# Nanobody replacements against a Corynebacterium NAD(+) diphosphatase

The target is NAD(+) diphosphatase from Corynebacterium, or possibly one domain of it. The site spans strands, loops and parts of helices, mixing charged and hydrophobic side chains with exposed backbone. All structures and outcomes here are computed, and none comes from a laboratory measurement.

Target sequence: MARYLLLDDQGAFPVDQSGRPLYVASAAGESLGVSVHVSDDTYAVRVPREVVRHVSAHGVAYARNFAQNRTISRAVSLLANRARTLFDPADGSPLRYDEAGFVARGDRDWPIFPRLDPAVIGVVVDKRADAILLAENRHRRGFYSCIAGYVEHGENLEEAFAREVKEETGYGCHNVTYWASQPWAMSGSLMMGFFAERTDEPPAAETDGELADIIWATRDDVDRLPLPLPGSLARSLIDTWRAGKHEIRKAGA

Starting nanobody: EVQLLESGGGEVQPGGSLRLSCAASGSILGIRPMSWYRQAPGKQREWVSTIDPGGYAAYAESVKGRFTISRDNAKNTLYLQMSSLRAEDTAVYYCARGRAGVRGSESGMAYWGQGTLVTVKP

The two are predicted to dock like this:
């Protein structure tokens, strides 16, 4: 039996009494917009906010708090893609989506797939200070998180992370080592997580001004700081270092 | 919330030495870059030196080789060892604690001390 997840354009969806996603058996009679097939018998449908609220007596949740949920992440990504990717960028022809709402084609009949943009995020360690580099973003105040940014054309992931660290904080880093990844559907990204070590050089004189505050957090500071939500890649990286489990290979072992 | 208190200033003969200290107290969160600045009479405040949390330091060209910055993270204390002092080093010396990793940027400093006067006799 088909089941439907109803999402608005801000990633809100209805929840049941236990706070889990509430699926409906039919989207018929709702103010239906774009729909996509997510998996098996599960579909997702773009609806107005008032429809999301009306479906459940237990309120709404937001996709940004469910990044680890594969169904929610895929639903958000595919609905956002279908809502914004309406014309073939090569010739301006209208796109027609397949039955699942995944592959689109225009007049040229070339398949156009949903984008997935690479981004990097990571923890830089100062071994002398036994501390990690955390920052408060100018536009996301109230907590400290890892250094993050998009991969630019021509870079590999390690280069992108070192560049973001240098641009945003003025510090250099090396020994950039992959740890884990996580989809971030709210921005259409695949987040790739790293550990790195600061270089021996003092920081650069200038930064790009993106961060409101930059600190080297000790383990005690990490215990006291407002941090990203549990389940996020940023939080996972911080917790891994805090627990002493971040090292790929210990020196002299 | 963070308070910075400089000490160690005084009068000295040309070629002499002084050691400045800066004690930090209050609600200290994180290890941050710390800097010395100075302001001579009638002049604008100028950057002298910065040390980051790992102990890596940078210096203004005018003091390079004569001044040494250091820090004790456990004591939340910053030091400036000054040697081969010259008359042009006469100034009020300020300790500052950064918001960012930016060397030499006064706007990147979140907290300032009251200053300590260094006078190098002519």
């Amino acid at each position: 039996m088909a089941r439907y997840l109803l999402l608005d354009d801000q990633g809100a969806f209805p929840v049941d009494q236990s706070g889990r996603p509430l699926y409906v058996a039919s989207a018929a009679g709702e103010s239906l917009g774009v729909s996509v097939h997510v998996s098996d018998d599960t579909y997702a449908v773009r609806v107005p906010r008032e429809v999301v609220r009306h479906v459940s007596a237990h309120g709404v949740a937001y996709a940004r708090n469910f990044a680890q949920n594969r169904t929610i992440s895929r639903a958000v990504s595919l609905l956002a893609n279908r809502a914004r990717t309406l014309f073939d960028p090569a010739d301006g022809s209208p796109l027609r989506y397949d039955e699942a709402g995944f592959v689109a084609r225009g007049d040229r009949d070339w398949p156009i797939f949903p984008r997935l943009d690479p981004a990097v995020i990571g923890v830089v360690v100062d071994k002398r200070a036994d501390a990690i580099l955390l920052a408060e973003n100018r536009h996301r105040r109230g907590f400290y998180s890892c250094i993050a940014g998009y991969v630019e054309h021509g870079e590999n992931l390690e280069e992108a992370f070192a560049r973001e660290v240098k641009e945003e904080t003025g510090y250099g880093c090396h020994n950039v080592t992959y740890w884990a990844s996580q989809p971030w559907a709210m921005s259409g990204s695949l987040m790739m997580g790293f550990f790195a070590e600061r270089t021996d050089e003092p920081p650069a004189a200038e930064t790009d001004g993106e961060l409101a505050d930059i600190i080297w957090a000790t383990r005690d500071d990490v215990d006291r700081l407002p941090l990203p939500l549990p389940g996020s890649l940023a939080r996972s990286l911080i917790d891994t270092w805090r627990a002493g489990k971040h090292e790929i290979r210990k020196a002299g072992a | 919330e963070v308070q910075l208190l400089e000490s160690g200033g005084g009068e000295v003969q040309p070629g002499g030495s002084l050691r400045l200290s800066c004690a930090a107290s209050g609600s200290i969160l994180g290890i941050r870059p710390m800097s010395w600045y100075r302001q001579a009479p009638g002049k604008q405040r100028e950057w002298v030196s910065t040390i980051d949390p790992g102990g890596y330091a940078a210096y203004a060209e005018s003091v390079k080789g004569r001044f040494t910055i250091s820090r004790d993270n456990a004591k939340n204390t910053l030091y400036l060892q000054m040697s081969s002092l010259r008359a042009e080093d006469t100034a009020v010396y300020y300790c500052a604690r950064g918001r960012a990793g930016v060397r030499g940027s006064e706007s990147g400093m979140a907290y300032w001390g009251q200053g300590t006067l260094v006078t190098v006799k002519p």

Numbering is sequential along each chain, with no antibody scheme. Each candidate is made from and compared with the template, the best design so far.

## G30I, A58V and R103M

How do G30I, A58V and R103M affect recognition of the target?

Prediction: Recognition suffers greatly. In the template, the backbone of binder Gly30 hydrogen-bonds to target Asp221, while binder Ala58 and Arg103 rest against target Pro202 and Ala205, respectively. The candidate cannot be placed reliably, and no single replacement can be blamed.

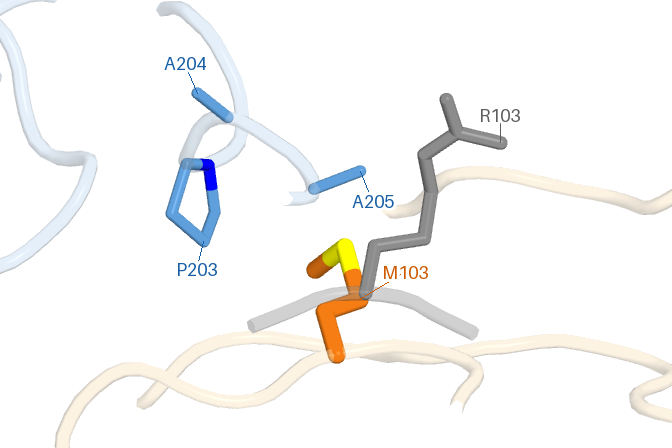
R103M is overlaid on the template's pose, with the old side chain gray, the new one orange and target Pro203, Ala204 and Ala205 blue. Here and below, any dashes link polar atoms that lie close in one sampled model; the description keeps to bonds found in a majority of the models.

## G30V

Does the G30V candidate retain less affinity than the template?

Prediction: Yes, it is expected to retain far less. Replacing this CDR1 glycine alone leaves no credible binding mode. A side chain may crowd target Asp221 or disfavor the backbone shape that reaches it.

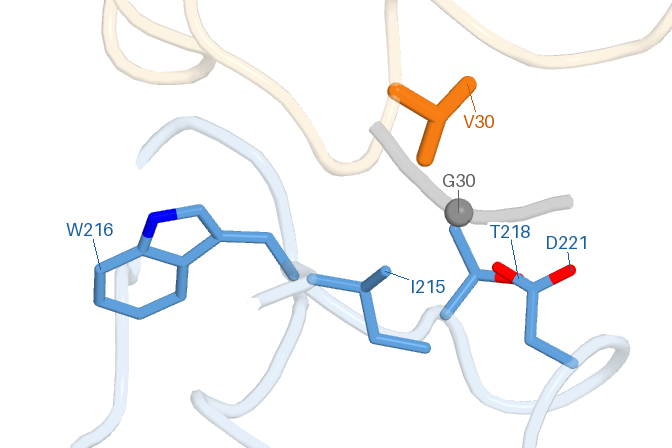
G30V is overlaid on the template's pose near target Trp216, Thr218 and Asp221.

## Y56V

What impact does Y56V have on binding strength?

Prediction: Modelled strength is essentially unaffected, and the template stays. Binder Tyr56, in CDR2, hydrogen-bonds to target Arg128 and Asp200 and lies against Arg198. Valine gives up those bonds but packs against target Asp200 and Pro202, which may compensate.

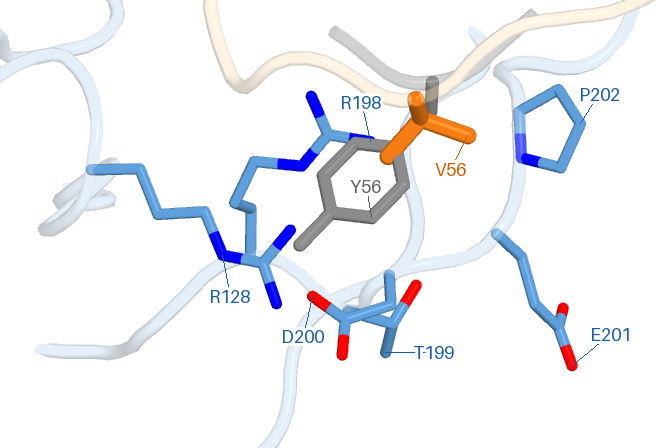
Y56V is shown with target Arg128, Arg198, Asp200 and Pro202.

## G30A, D52R and R103E

Should we expect G30A, D52R and R103E to boost binding?

Prediction: No, expect a steep decline, with no dependable pose. Binder Asp52 forms a salt bridge with target Arg198, which an arginine would probably repel. However, the candidate also loses Gly30 and reverses the charge beside target Ala205, so the causes cannot be separated.

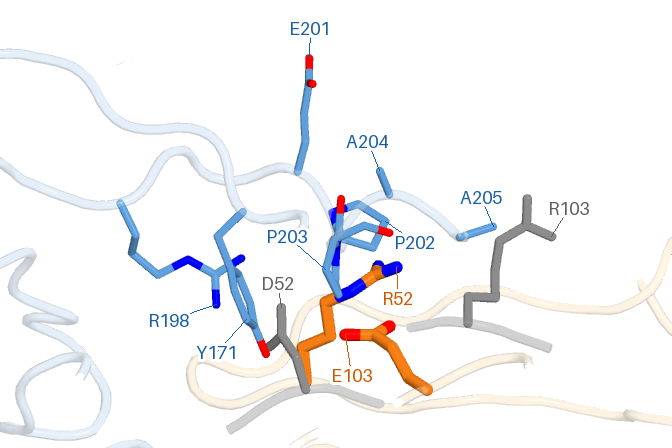
D52R and R103E are overlaid on the template's pose near target Tyr171, Arg198 and Ala205.

## I31L

After I31L, does the binder attach better than before?

Prediction: Yes, it is predicted to attach better, and it becomes the template. Like isoleucine, binder Leu31 makes a backbone-to-backbone hydrogen bond with target Trp216 and leans on Thr218. Elsewhere, binder Val102 loses its packing against target Ala205 and Glu206. These contacts do not explain the gain.

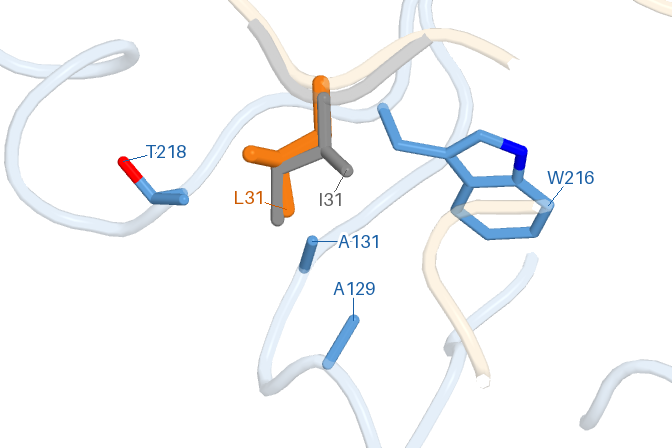
I31L is shown with target Ala129, Ala131, Trp216 and Thr218.

## L29W, G30F and Y56R

What do L29W, G30F and Y56R do to recognition?

Prediction: Recognition suffers badly, and the pose changes. Binder Leu29 lies against target Arg224 and Leu225, whereas tryptophan finds no lasting partner. Binder Phe30 only grazes target Asp221, without the hydrogen bond. Binder Arg56 forms salt bridges with target Asp126 and Asp200 but sits near the like charges of Arg128 and Arg198. Losing the glycine might suffice, though any of these replacements could contribute.

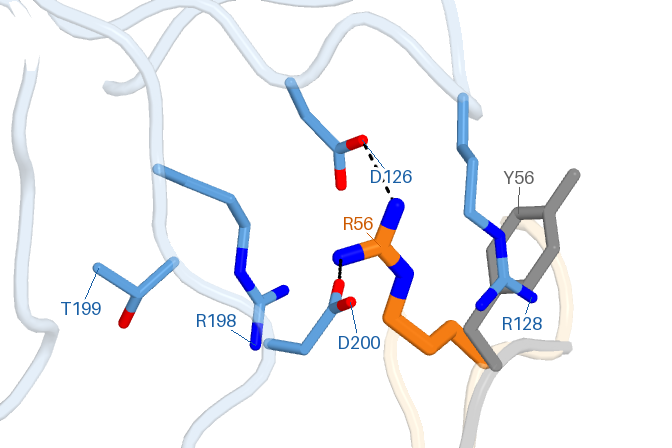
Y56R is shown near target Asp126, Arg128, Arg198 and Asp200, with the old binder overlaid on the new pose.

## L31K, Y56Q and A57F

Does the candidate with L31K, Y56Q and A57F retain less affinity than the template?

Prediction: Yes, its predicted affinity is much lower, and its placement is uncertain. Lysine brings charge to a position packed against target Thr218, glutamine removes the ring beside target Arg128, and phenylalanine adds bulk where alanine just brushes target Pro202. Their separate effects are unknown.

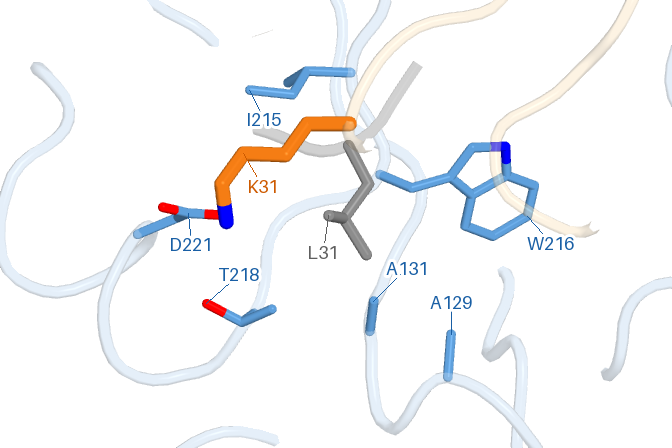
L31K is shown with target Ala131, Trp216 and Thr218.

## L29P, P33E and G104Y

What is the impact of L29P, P33E and G104Y on binding strength?

Prediction: Computed strength increases greatly, and this candidate becomes the template. Binder Pro29 keeps the contact with target Leu225 but not Arg224. Binder Glu33 hydrogen-bonds to target Tyr171, which proline hardly reaches. In CDR3, where glycine has no stable contact, Tyr104 hydrogen-bonds to the backbone of target Pro203 and rests on Ala205.

Elsewhere, binder Gly101 and Arg103 gain hydrogen bonds to the backbones of target Thr207 and Thr169, respectively. Binder Ala58 gains packing against target Pro202, while binder Tyr56 loses its bond to target Asp200. This candidate alone cannot apportion the credit.

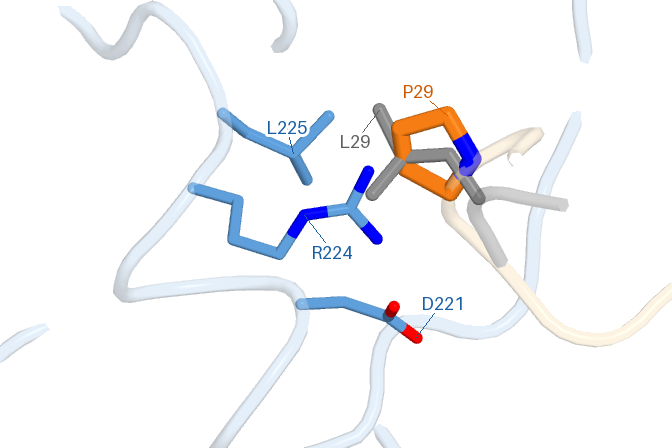
L29P is shown with target Asp221, Arg224 and Leu225.

## Y104T

Should we expect Y104T to boost binding?

Prediction: No, expect a large decline. Threonine loses the hydrogen bond to target Pro203 and only skims Ala205. Both side chains carry a hydroxyl, so tyrosine's reach and broad ring are probably what matter.

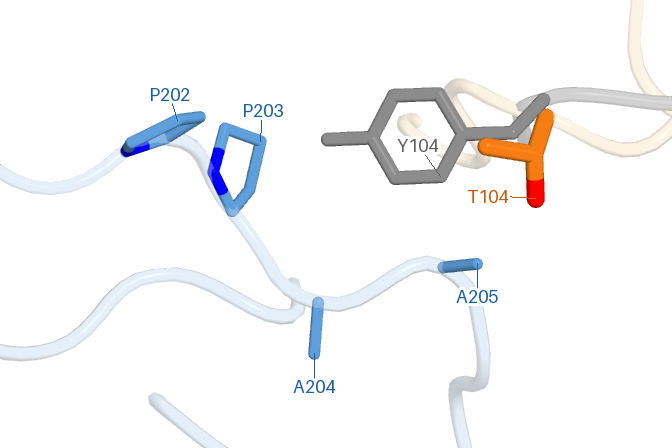
Y104T is shown with target Pro202, Pro203, Ala204 and Ala205.

## P53Y

Does the binder attach better after P53Y?

Prediction: No, modelled attachment is far weaker. Tyrosine keeps proline's contact with target Trp216 and adds hydrogen bonds to Asp126 and Arg198. However, binder Glu33 loses its bond to target Tyr171, and binder Arg32 comes away from target Ile215. The larger residue seems to gain local contacts by disturbing its neighbours.

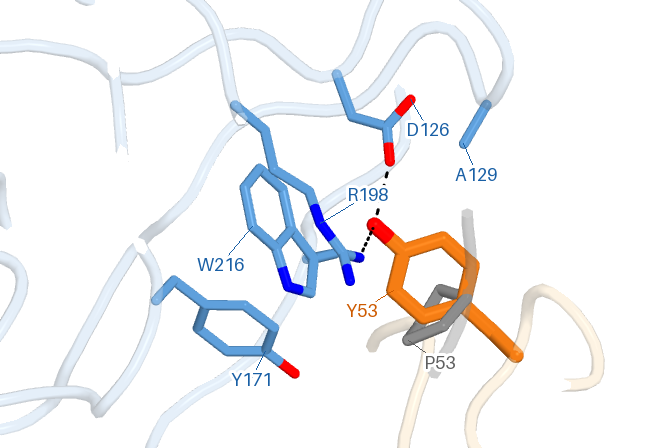
P53Y is shown with target Asp126, Tyr171, Arg198 and Trp216.

## E33T

How does E33T affect recognition of the target?

Prediction: Recognition suffers sharply. Threonine scarcely meets target Tyr171, and the hydrogen bond disappears. Binder Arg32, Asp52 and Ala58 also lose packing against target Ile215, Tyr171 and Pro202, respectively. Glutamate's longer reach to the tyrosine may steady the surrounding interface.

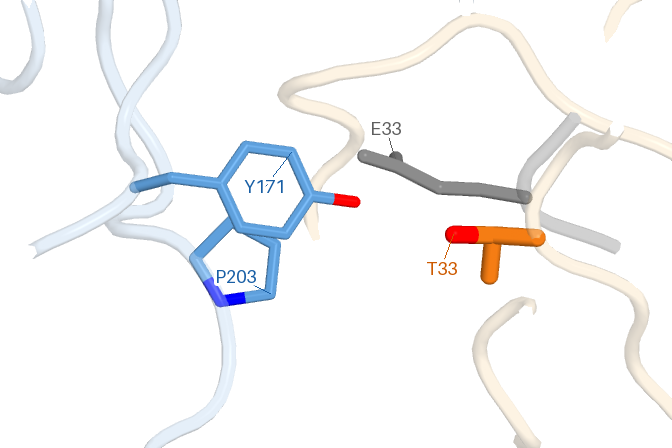
E33T is shown with target Tyr171 and Pro203.

## R32Y, E33Y and Y104N

With R32Y, E33Y and Y104N, does the binder retain less affinity than the template?

Prediction: Yes, far less is expected, and no trustworthy pose emerges. Tyrosine cannot reproduce the salt bridge from binder Arg32 to target Asp213. That cost is not isolated, since the candidate also gives up Glu33 and Tyr104, each already sensitive to replacement.

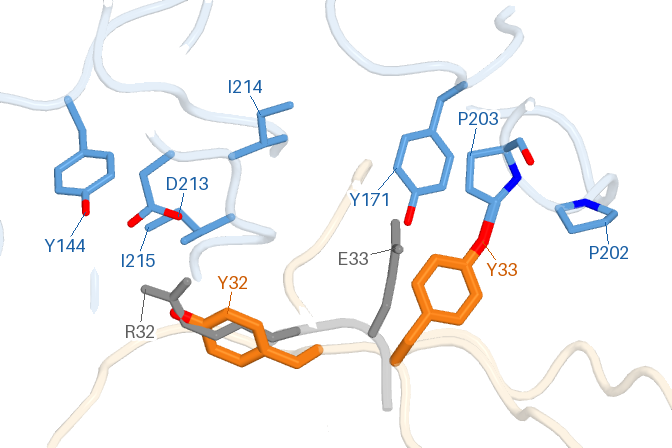
R32Y and E33Y are shown with target Tyr171, Asp213 and Ile215.

## G54D

Is G54D likely to boost binding?

Prediction: No, expect a severe decline, with no convincing placement. The backbone of binder Gly54 hydrogen-bonds to target Asp126 and Arg128. Aspartate may crowd this close approach, strain the loop or repel target Asp126.

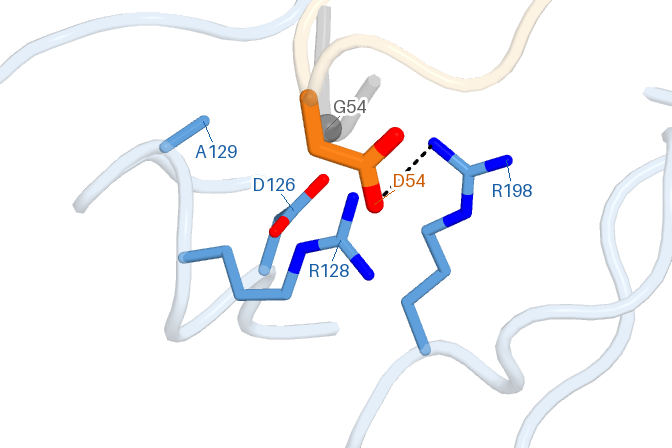
G54D is shown with target Asp126, Arg128, Ala129 and Arg198.

## R99K

After R99K, does the binder attach better?

Prediction: No, it is predicted to attach about as before, so the template stays. Binder Arg99 only brushes target Ala212, Asp213 and Ile214, and lysine makes no persistent contact. The charge is kept, and there appears to be little to lose.

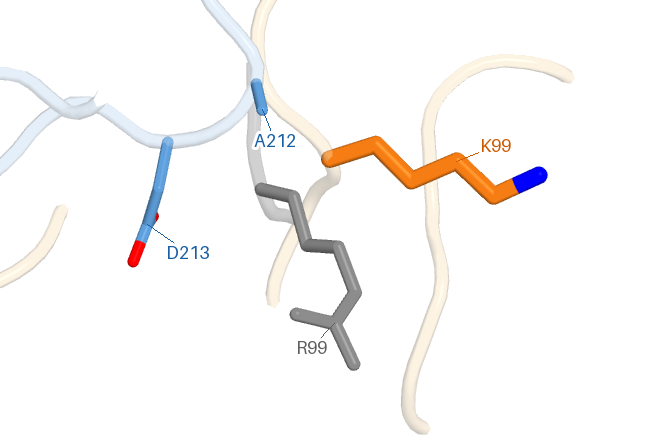
R99K is shown with target Ala212 and Asp213.

## P29G, R32Y and P53T

What effect do P29G, R32Y and P53T have on recognition?

Prediction: Recognition suffers heavily, and the binder has no reliable position. In the template, binder Pro29 and Pro53 sit against target Leu225 and Trp216, respectively. Removing their rings may loosen both loops, while R32Y removes the charge paired with target Asp213. The share of each is unresolved.

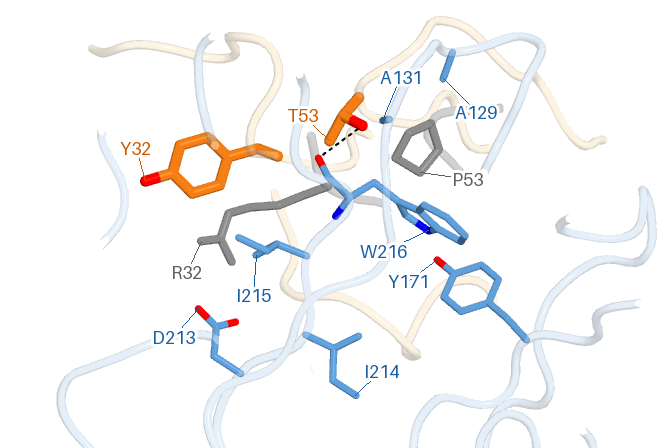
P53T and R32Y are shown with target Asp213, Ile215 and Trp216.

## S27I

Does the S27I candidate retain less affinity than the template?

Prediction: No, its computed affinity is about the same, and the template stays. Neither serine nor isoleucine at this CDR1 position holds a contact with the target, so the added hydrophobic surface presumably goes unused.

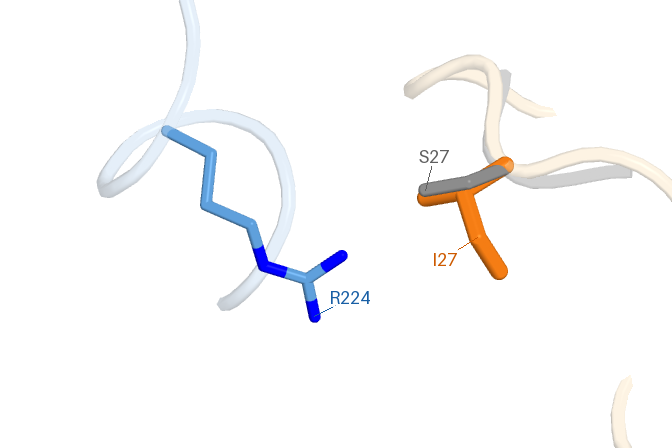
S27I is shown with target Arg224.

## The final design

The best design carries L29P, I31L, P33E and G104Y. It is predicted to bind far better than the starting nanobody, and its interface is modelled with confidence.

Final sequence: EVQLLESGGGEVQPGGSLRLSCAASGSIPGLREMSWYRQAPGKQREWVSTIDPGGYAAYAESVKGRFTISRDNAKNTLYLQMSSLRAEDTAVYYCARGRAGVRYSESGMAYWGQGTLVTVKP

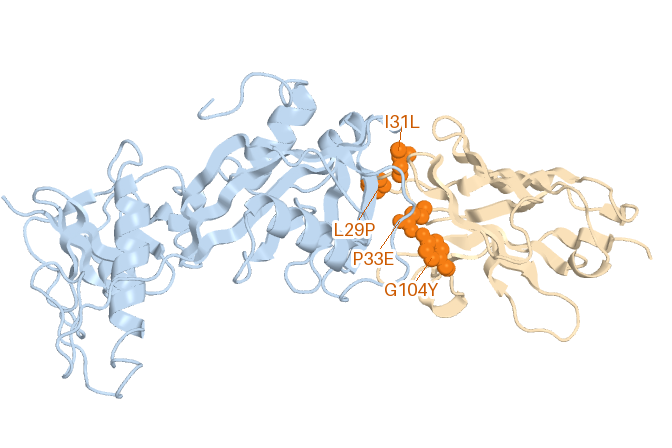
The final complex shows the target in pale blue, the binder in pale orange and the side chains of L29P, I31L, P33E and G104Y as orange spheres.

## What this target wants from a binder

In CDR1, the predictions favor Gly30 beside target Asp221, leucine over isoleucine at 31 against target Thr218, and Glu33 reaching target Tyr171. Binder Pro29 on target Leu225 and binder Arg32 opposite target Asp213 belong to the favored interface, though neither is tested alone.

In CDR2, they favor compact Pro53 on target Trp216 and Gly54 beside target Asp126 and Arg128. Binder Asp52 supplies an acidic partner for target Arg198, although its contribution is not isolated. Binder position 56 tolerates valine, at least in the starting design.

In CDR3, they favor a long, aromatic hydrogen-bond donor, Tyr104, at target Pro203 and Ala205, with binder Gly101 and Arg103 also bonding to target backbone.

The predictions argue against adding side chains at binder positions 30 and 54, shortening those at 33 and 104, or adding bulk at 53, where new hydrogen bonds come with losses elsewhere. S27I and R99K, with little or no target contact, make little predicted difference.